User: The target is the Obg domain of the GTPase Obg from Mycoplasmopsis synoviae.

Target sequence: AKFIDQVKIMLKAGKGGDGMISFRREAHVDKGGPDGGDGGTGGNIYFVADLGKNTLLSFYKNKFIIAEDGVKGGPKNLYGAKGKDTIVKVPLGTLVYKNKKIVADVIKENHLYLVAKGGKGGRGNNKFKTSKNTAPRIAENGMPGEKYEANIVLKIL

Starting minibinder sequence: NDDPGTPQGRRNRAIRAIMRGIDRVLDALLARADELLEQLDVLDAEVEEKGEKSIERYMVIQDIHGQLAEVEAKMRVLEAINDELDAML

Computed backbone of the complex, before any changes:
């Protein structure tokens, strides 16, 4: 007999880190050229098959799955670290829906299925120098990560 | 005071020379980080296209992130040293 288990959960991938506004230290100069680094990418959310799991019970305890935000860029062209990915173990055969469209069909062992994409990191001010503006005071904000309510469905024979 | 005719000036010139050497190493580390980020862009594009990847490919990506973390850690130490040297001027 077939058994269908399903649950709705909120997925929130990480936000990208903001780019940095900073300027190099130079002797006898109040402000040197731009050296703000880029923010890191937000963490992704992946699902992976775990043959030891045969139900969606773990989702009933925690219906919010979040990946880490990327870190803001630093001075001295230091980039911000990428946010840590969240990897969720599910039974083989799990389907993930976004707005009634399948975004993952977890049928392969040893594969990670992307279910929410982290946001892109913002560029630091070192990326905005031009001949007309040699000391720009602008940087990009990081982009939001994917956020949506997923329907997680499992068919068991 | 950078006057080579005084002990303080000679000291300051030596400190600045060391800081310039550190800056060259920082530039090389930044170039390495940019190279690693380019590798990640290529590998991430594959994931976007397919929506999935093998765990082996994921581990390659994580190794590159580890290398970036090492580069950032080295840059952070060198910047701290430059800050201390600057404070001595």
């Amino acid at each position: 007999a077939k058994f269908i288990d399903q649950v709705k959960i909120m997925l929130k991938a990480g936000k990208g880190g903001d780019g940095m506004i900073s300027f190099r230290r130079e002797a006898h100069v109040d402000k040197g050229g731009p050296d703000g680094g880029d923010g890191g990418t937000g963490g992704n959310i992946y699902f992976v098959a775990d043959l030891g799991k045969n139900t969606l019970l773990s989702f009933y305890k925690n219906k919010f799955i979040i990946a880490e935000d990327g870190v803001k860029g630093g001075p001295k062209n230091l980039y911000g670290a990428k946010g840590k990915d969240t990897i969720v173990k599910v039974p083989l055969g799990t389907l993930v829906y976004k707005n009634k469209k399948i975004v993952a069909d977890v049928i392969k062992e040893n594969h990670l299925y992307l279910v929410a994409k982290g946001g892109k990191g913002g560029r630091g001010n070192n990326k905005f120098k031009t001949s007309k503006n040699t000391a720009p005071r602008i940087a990009e904000n990081g982009m939001p990560g994917e956020k949506y309510e997923a329907n997680i469905v499992l068919k068991i024979l | 005071n950078d006057d080579p005719g005084t002990p303080q000036g000679r000291r300051n010139r030596a400190i600045r020379a060391i800081m310039r050497g550190i800056d060259r190493v920082l530039d090389a580390l930044l170039a390495r980080a940019d190279e690693l980020l380019e590798q990640l862009d290529v590998l991430d594009a594959e994931v976007e296209e397919k929506g999935e990847k093998s765990i082996e490919r994921y581990m390659v990506i994580q190794d590159i992130h580890g290398q970036l973390a090492e580069v950032e850690a080295k840059m952070r130490v060198l910047e701290a040293i430059n800050d201390e040297l600057d404070a001595m001027l």

Model: Every structure and binding outcome here is predicted by computation, not measured.

User: In round 1, could the binder mutation E79->N weaken the interaction with the target?

Model: Unlikely; it is predicted to strengthen it, and this variant becomes the current lead. Both side chains lie against target K76 from the binder's second helix. Trading an acid for a shorter, neutral amide beside a lysine has no obvious advantage, so the contacts leave the gain unexplained.

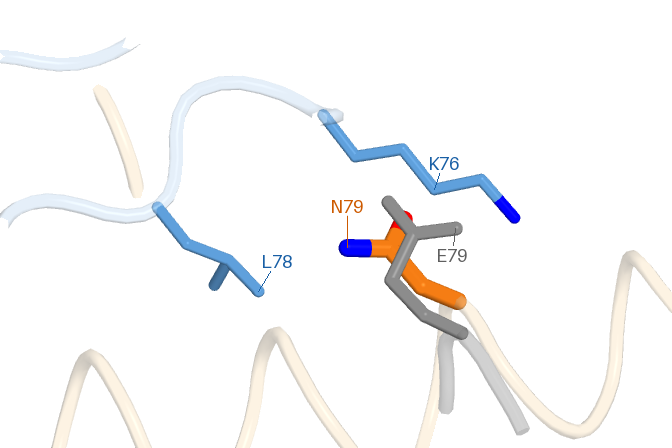
E79->N is shown near target K76 and L78, with the old side chain gray, the new one orange and target residues blue. Throughout, dashed lines are the polar contacts of just the one model drawn; only those that persist from model to model count as bonds in the text.

User: Assess whether R16->T/R76->I is likely to gain or lose affinity.

Model: Likely neither; predicted affinity holds, and the current lead stays. Position 16, in the first helix, has no lasting contact with the target in either form. In the second helix, I76 rests on target L78, which the arginine only grazes, but this closer hydrophobic contact brings the pair no clear benefit.

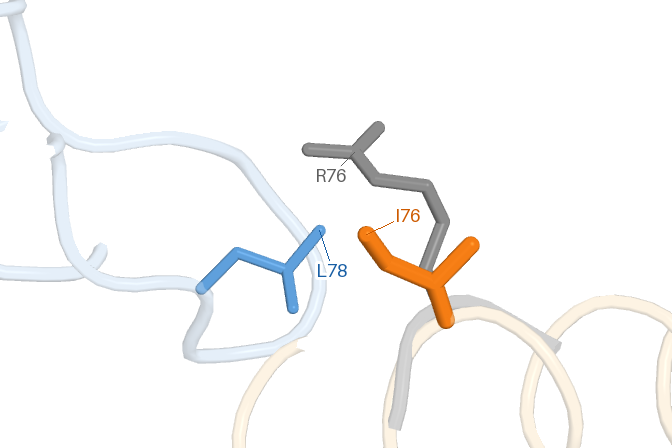
R76->I is shown beside target L78.

User: True or false: compared with the current lead, G51->M/Y58->F changes binding very little.

Model: False; predicted binding deteriorates, so the pair is dropped. In the binder's loop, M51 loses glycine's backbone hydrogen bond to target L114. In the second helix, F58 still sits against target Y46, I87 and L112 but lacks the hydroxyl that bonds to target D85, which binder Q62 engages instead. Either lost bond could contribute.

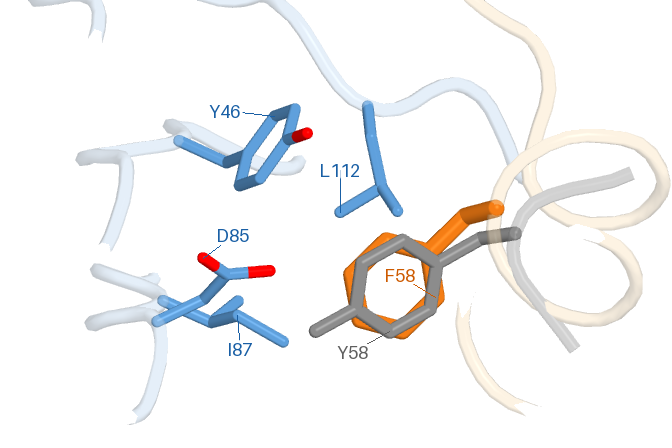
Y58->F is shown among target Y46, D85, I87 and L112.

User: Is the H65->Q/E72->Q variant a stronger or weaker binder than the current lead?

Model: Much stronger in the prediction, and it becomes the current lead. Both mutations are in the second helix. Q65 has less contact with target K82 than histidine does. Q72 stays against target L78 and Y79 and adds a hydrogen bond to the Y79 backbone. Unlike a charged glutamate, glutamine can donate such a bond, a plausible source of the gain, though this round does not separate the mutations.

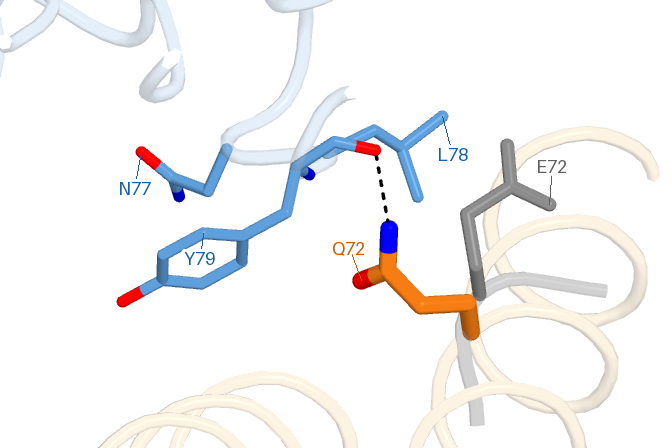
E72->Q is shown with target N77, L78 and Y79.

User: Comment on whether I55->T/Q72->V favors or disfavors binding.

Model: It strongly disfavors predicted binding and is not kept. At the start of the second helix, T55 retains the backbone bond to target N110, adds another bond to it and touches target L112. V72, however, loses both the contact with target L78 and the bond to the target's Y79 backbone, making it the likelier cause.

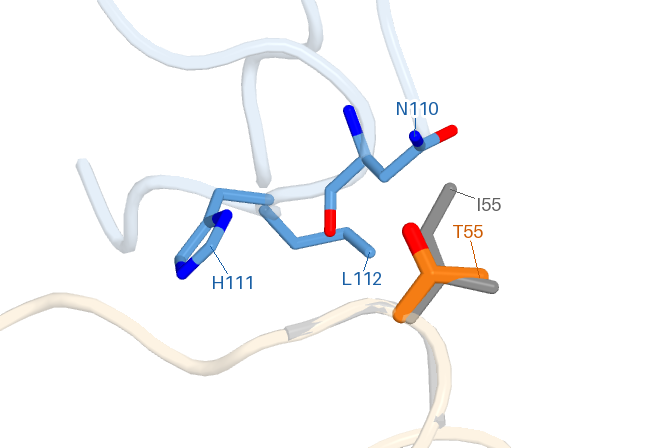
I55->T is shown with target N110, H111 and L112.

User: Could L37->Y/I55->L weaken the interaction?

Model: Unlikely; it is expected to stay similar, and the current lead is unchanged. Y37, in the first helix, leans on target Y79 as leucine does. L55 keeps the backbone bond to target N110 and reaches target L112, while binder E48 loses its salt bridge to target K117. The mutations may be tolerated or may offset each other.

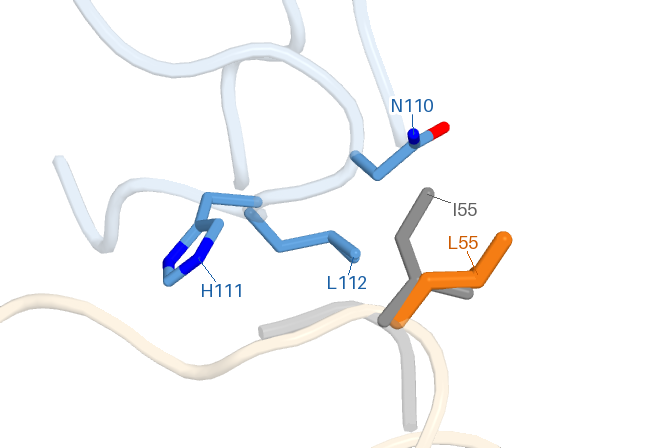
I55->L is shown beside target N110, H111 and L112.

User: Assess whether G51->F/M75->S is likely to gain or lose affinity.

Model: It is predicted to lose affinity and is set aside. F51 preserves the loop's backbone bond to target L114, although binder V47 loses contact with that leucine. In the second helix, M75 lies across target N77 and L78, whereas the small, polar serine only brushes L78. Poorer packing at either site could be responsible.

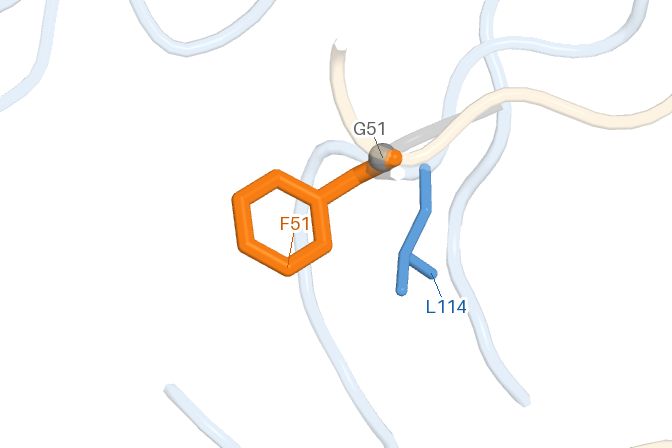
G51->F is shown next to target L114.

User: True or false: A33->V/G51->I makes little difference relative to the current lead.

Model: False; modelled binding deteriorates sharply, and neither mutation is kept. In the first helix, V33 only skims target Y79, against which alanine sits snugly. I51 keeps the bond to target L114 and meets target V103, but binder V47 leaves L114, and binder E52 replaces S54 against target H111. Both sites may prefer small residues to branched ones, though their effects cannot be separated.

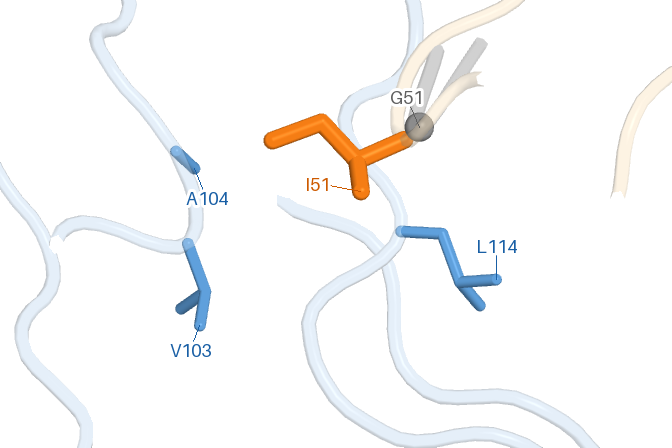
G51->I is shown with target V103, A104 and L114.

User: Is D34->T/I55->E a stronger or weaker binder than the current lead?

Model: Weaker, by prediction, so the lead stands. In the first helix, D34 hydrogen-bonds to target Y79, while threonine makes no stable contact. E55 keeps the backbone bond to target N110 but brings a charge against the target's hydrophobic L112. The lost bond, the new charge or both may matter.

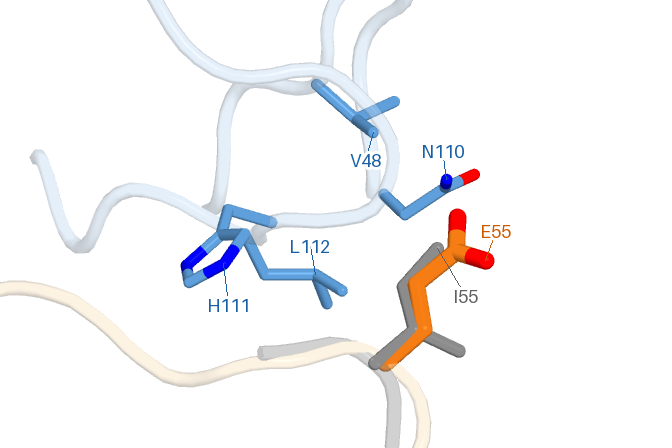
I55->E is shown among target V48, N110, H111 and L112.

User: Comment on whether D34->F favors or disfavors binding.

Model: It heavily disfavors computed binding and is discarded. The ring touches target Y79 and K127 but cannot reproduce aspartate's hydrogen bond to Y79. This single mutation ties the loss to position 34 and, in line with the threonine variant, suggests that the polar bond matters more than added bulk.

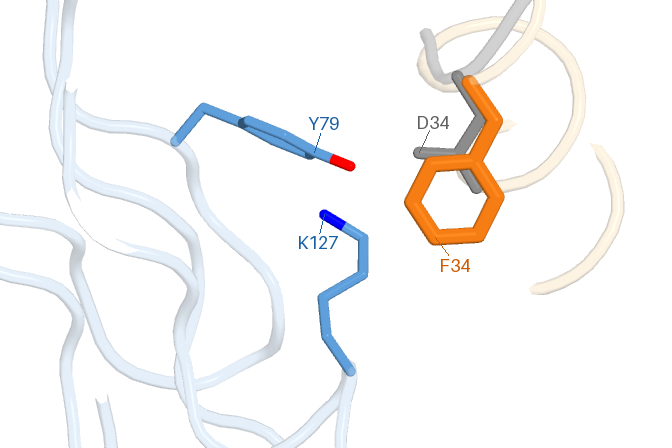
D34->F is shown with target Y79 and K127.

User: Could Q72->Y/M75->Y weaken the interaction?

Model: Yes, it is predicted to weaken it greatly, so the current lead remains. Y72 still contacts target L78 and Y79 but loses the bond to the Y79 backbone. Y75 touches target K76 and L78 and bonds to the K76 backbone, while binder V47 parts from target L114. The new bond apparently cannot make up for what is lost, and two large rings may fit this target loop poorly.

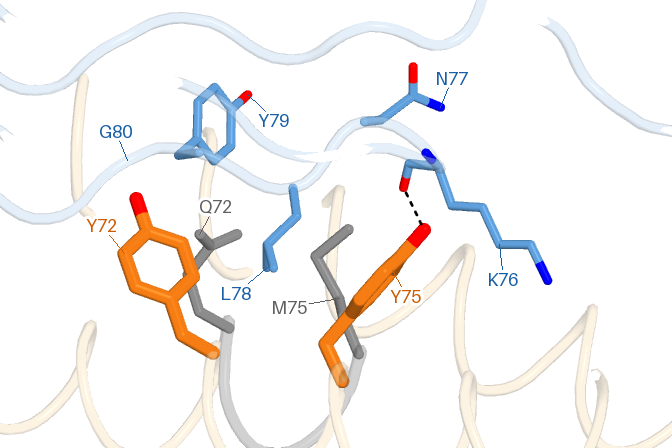
Q72->Y/M75->Y is shown along target K76, N77, L78, Y79 and G80.

User: Assess whether E48->I/K53->V is likely to gain or lose affinity.

Model: It is expected to gain affinity and becomes the current lead. I48, in the first helix, gives up the salt bridge to target K117 but still rests against it. In the binder's short strand, V53 loses lysine's contacts with target Y46, keeps the backbone bond to target L112 and now nestles against that leucine, as does binder I55. Valine suits strands, and better hydrophobic packing may explain the gain, but neither mutation is tested alone.

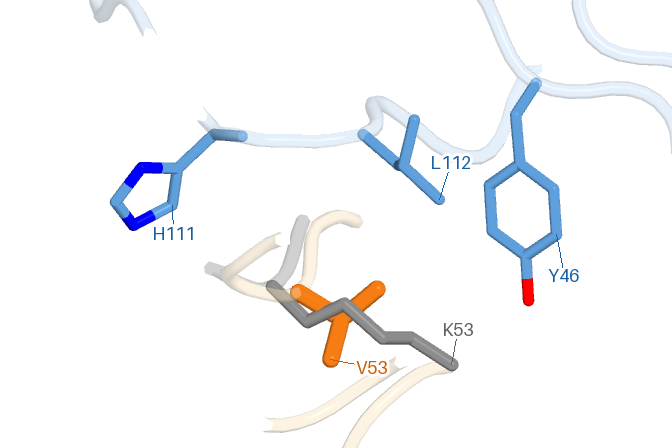
K53->V is shown with target Y46, H111 and L112.

User: True or false: compared with the current lead, D41->R changes binding very little.

Model: True, according to the prediction, and D41 stays. Neither residue at this first-helix position holds a contact with the target, which probably explains why reversing the charge matters so little.

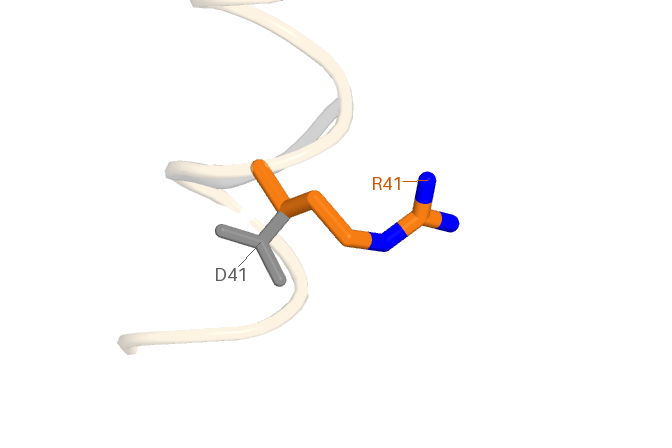
D41->R is shown with no target residue close enough to draw.

User: Is Y58->L/Q72->I a stronger or weaker binder than the current lead?

Model: Far weaker in the prediction, so neither mutation carries forward. L58 reaches only target L112, losing target Y46 and I87 and the bond to target D85. I72 stays against target L78 and Y79, but its side chain cannot hydrogen-bond to the Y79 backbone. Binder V53 and M75 also lose their packing against target L112 and L78, respectively. Both mutations plausibly contribute.

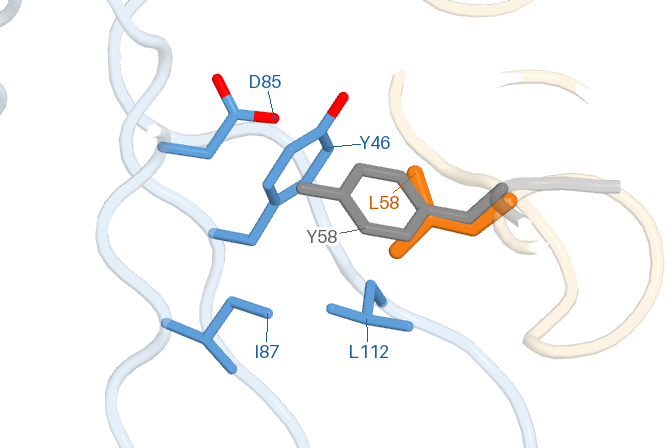
Y58->L is shown among target Y46, D85, I87 and L112.

User: Comment on whether E52->Y favors or disfavors binding.

Model: It does neither; modelled binding is about on par, and it is not adopted. In the binder's strand, E52 forms a salt bridge with target K108 and touches target Y113. Tyrosine hydrogen-bonds to K108 instead and lies against target H111 as well as Y113, apparently an even trade.

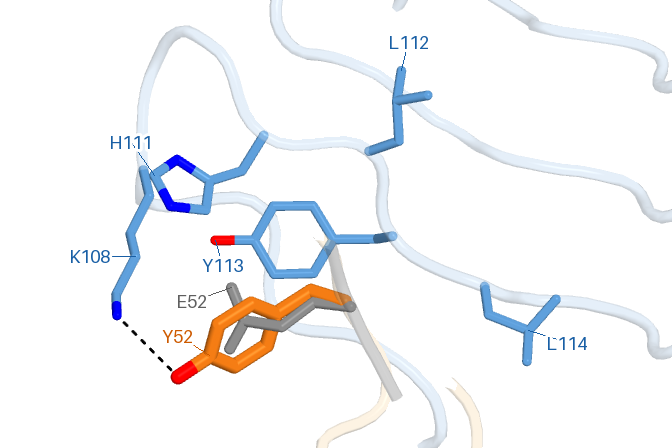
E52->Y is shown with target K108, H111, L112, Y113 and L114.

User: Could E52->W/Y58->W weaken the interaction?

Model: Unlikely; it is predicted to stay similar, and the current lead stands. W52 gives up the salt bridge to target K108 and rests on target H111 and Y113. W58 preserves tyrosine's contacts, including the bond to target D85, probably because tryptophan also combines a ring with a hydrogen-bond donor. Binder V47 and V53 gain contact with target Y46, while binder S54 and Q65 part from target H111 and K82, respectively.

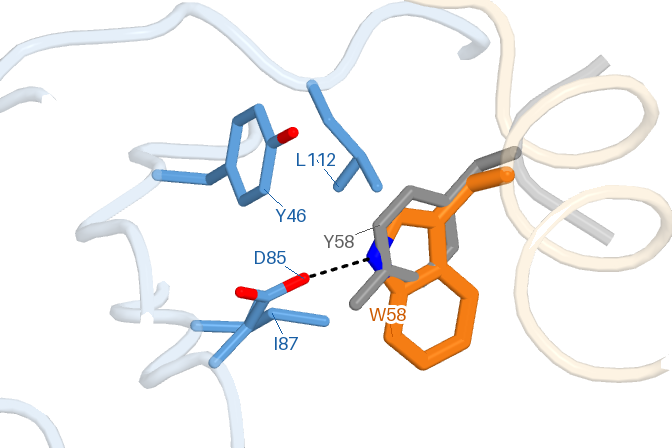
Y58->W is shown among target Y46, D85, I87 and L112.

User: Assess whether S54->Y is likely to gain or lose affinity.

Model: Likely neither; computed affinity holds, and serine stays. This strand position shifts its contact from target H111 to target N110, while binder I55 picks up H111, which may compensate.

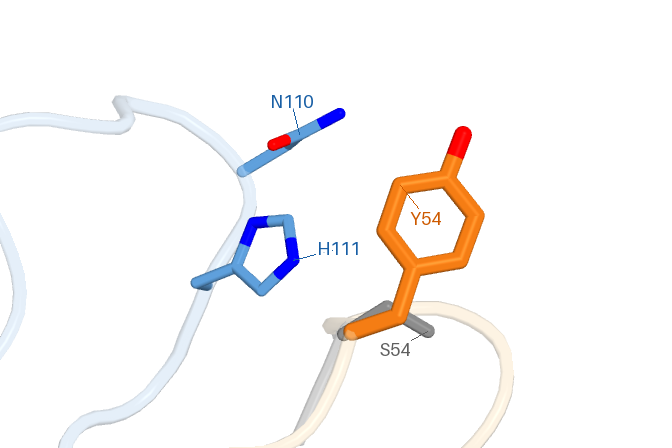
S54->Y is shown beside target N110 and H111.

User: Which design is best overall, and what does this target want from a binder?

Model: The current lead, carrying E48->I/K53->V/H65->Q/E72->Q/E79->N, is predicted to bind far better than the start.

Final sequence: NDDPGTPQGRRNRAIRAIMRGIDRVLDALLARADELLEQLDVLDAEVIEKGEVSIERYMVIQDIQGQLAEVQAKMRVLNAINDELDAML

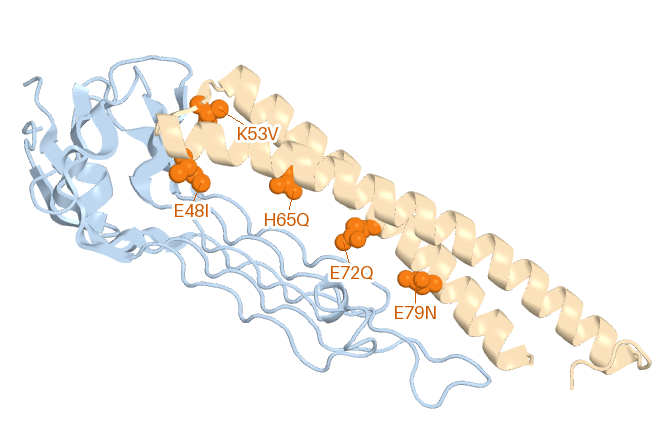
The final complex is shown with the target pale blue, the binder pale orange and side chains that differ from the start as orange spheres.

The predictions favor a binder that holds two patches. At the target loop from K76 to Y79, they favor hydrogen bonds to Y79 from binder D34 and Q72, supported by a small A33, a flexible, hydrophobic M75 and a neutral N79. Along target N110 to L114, they favor backbone bonds from binder positions 51, 53 and 55, with glycine at 51 and aliphatic side chains at 53 and 55. Nearby, binder position 58 appears to need a ring that can hydrogen-bond to target D85, either tyrosine or tryptophan. Binder positions 41, 52 and 54 tolerate the replacements tried.

The predictions argue against bulk at 51, a polar or charged residue at 55, and side chains that forfeit the hydrogen bonds at 34, 58 or 72. Of these warnings, only the one at 34 rests on a mutation tested alone.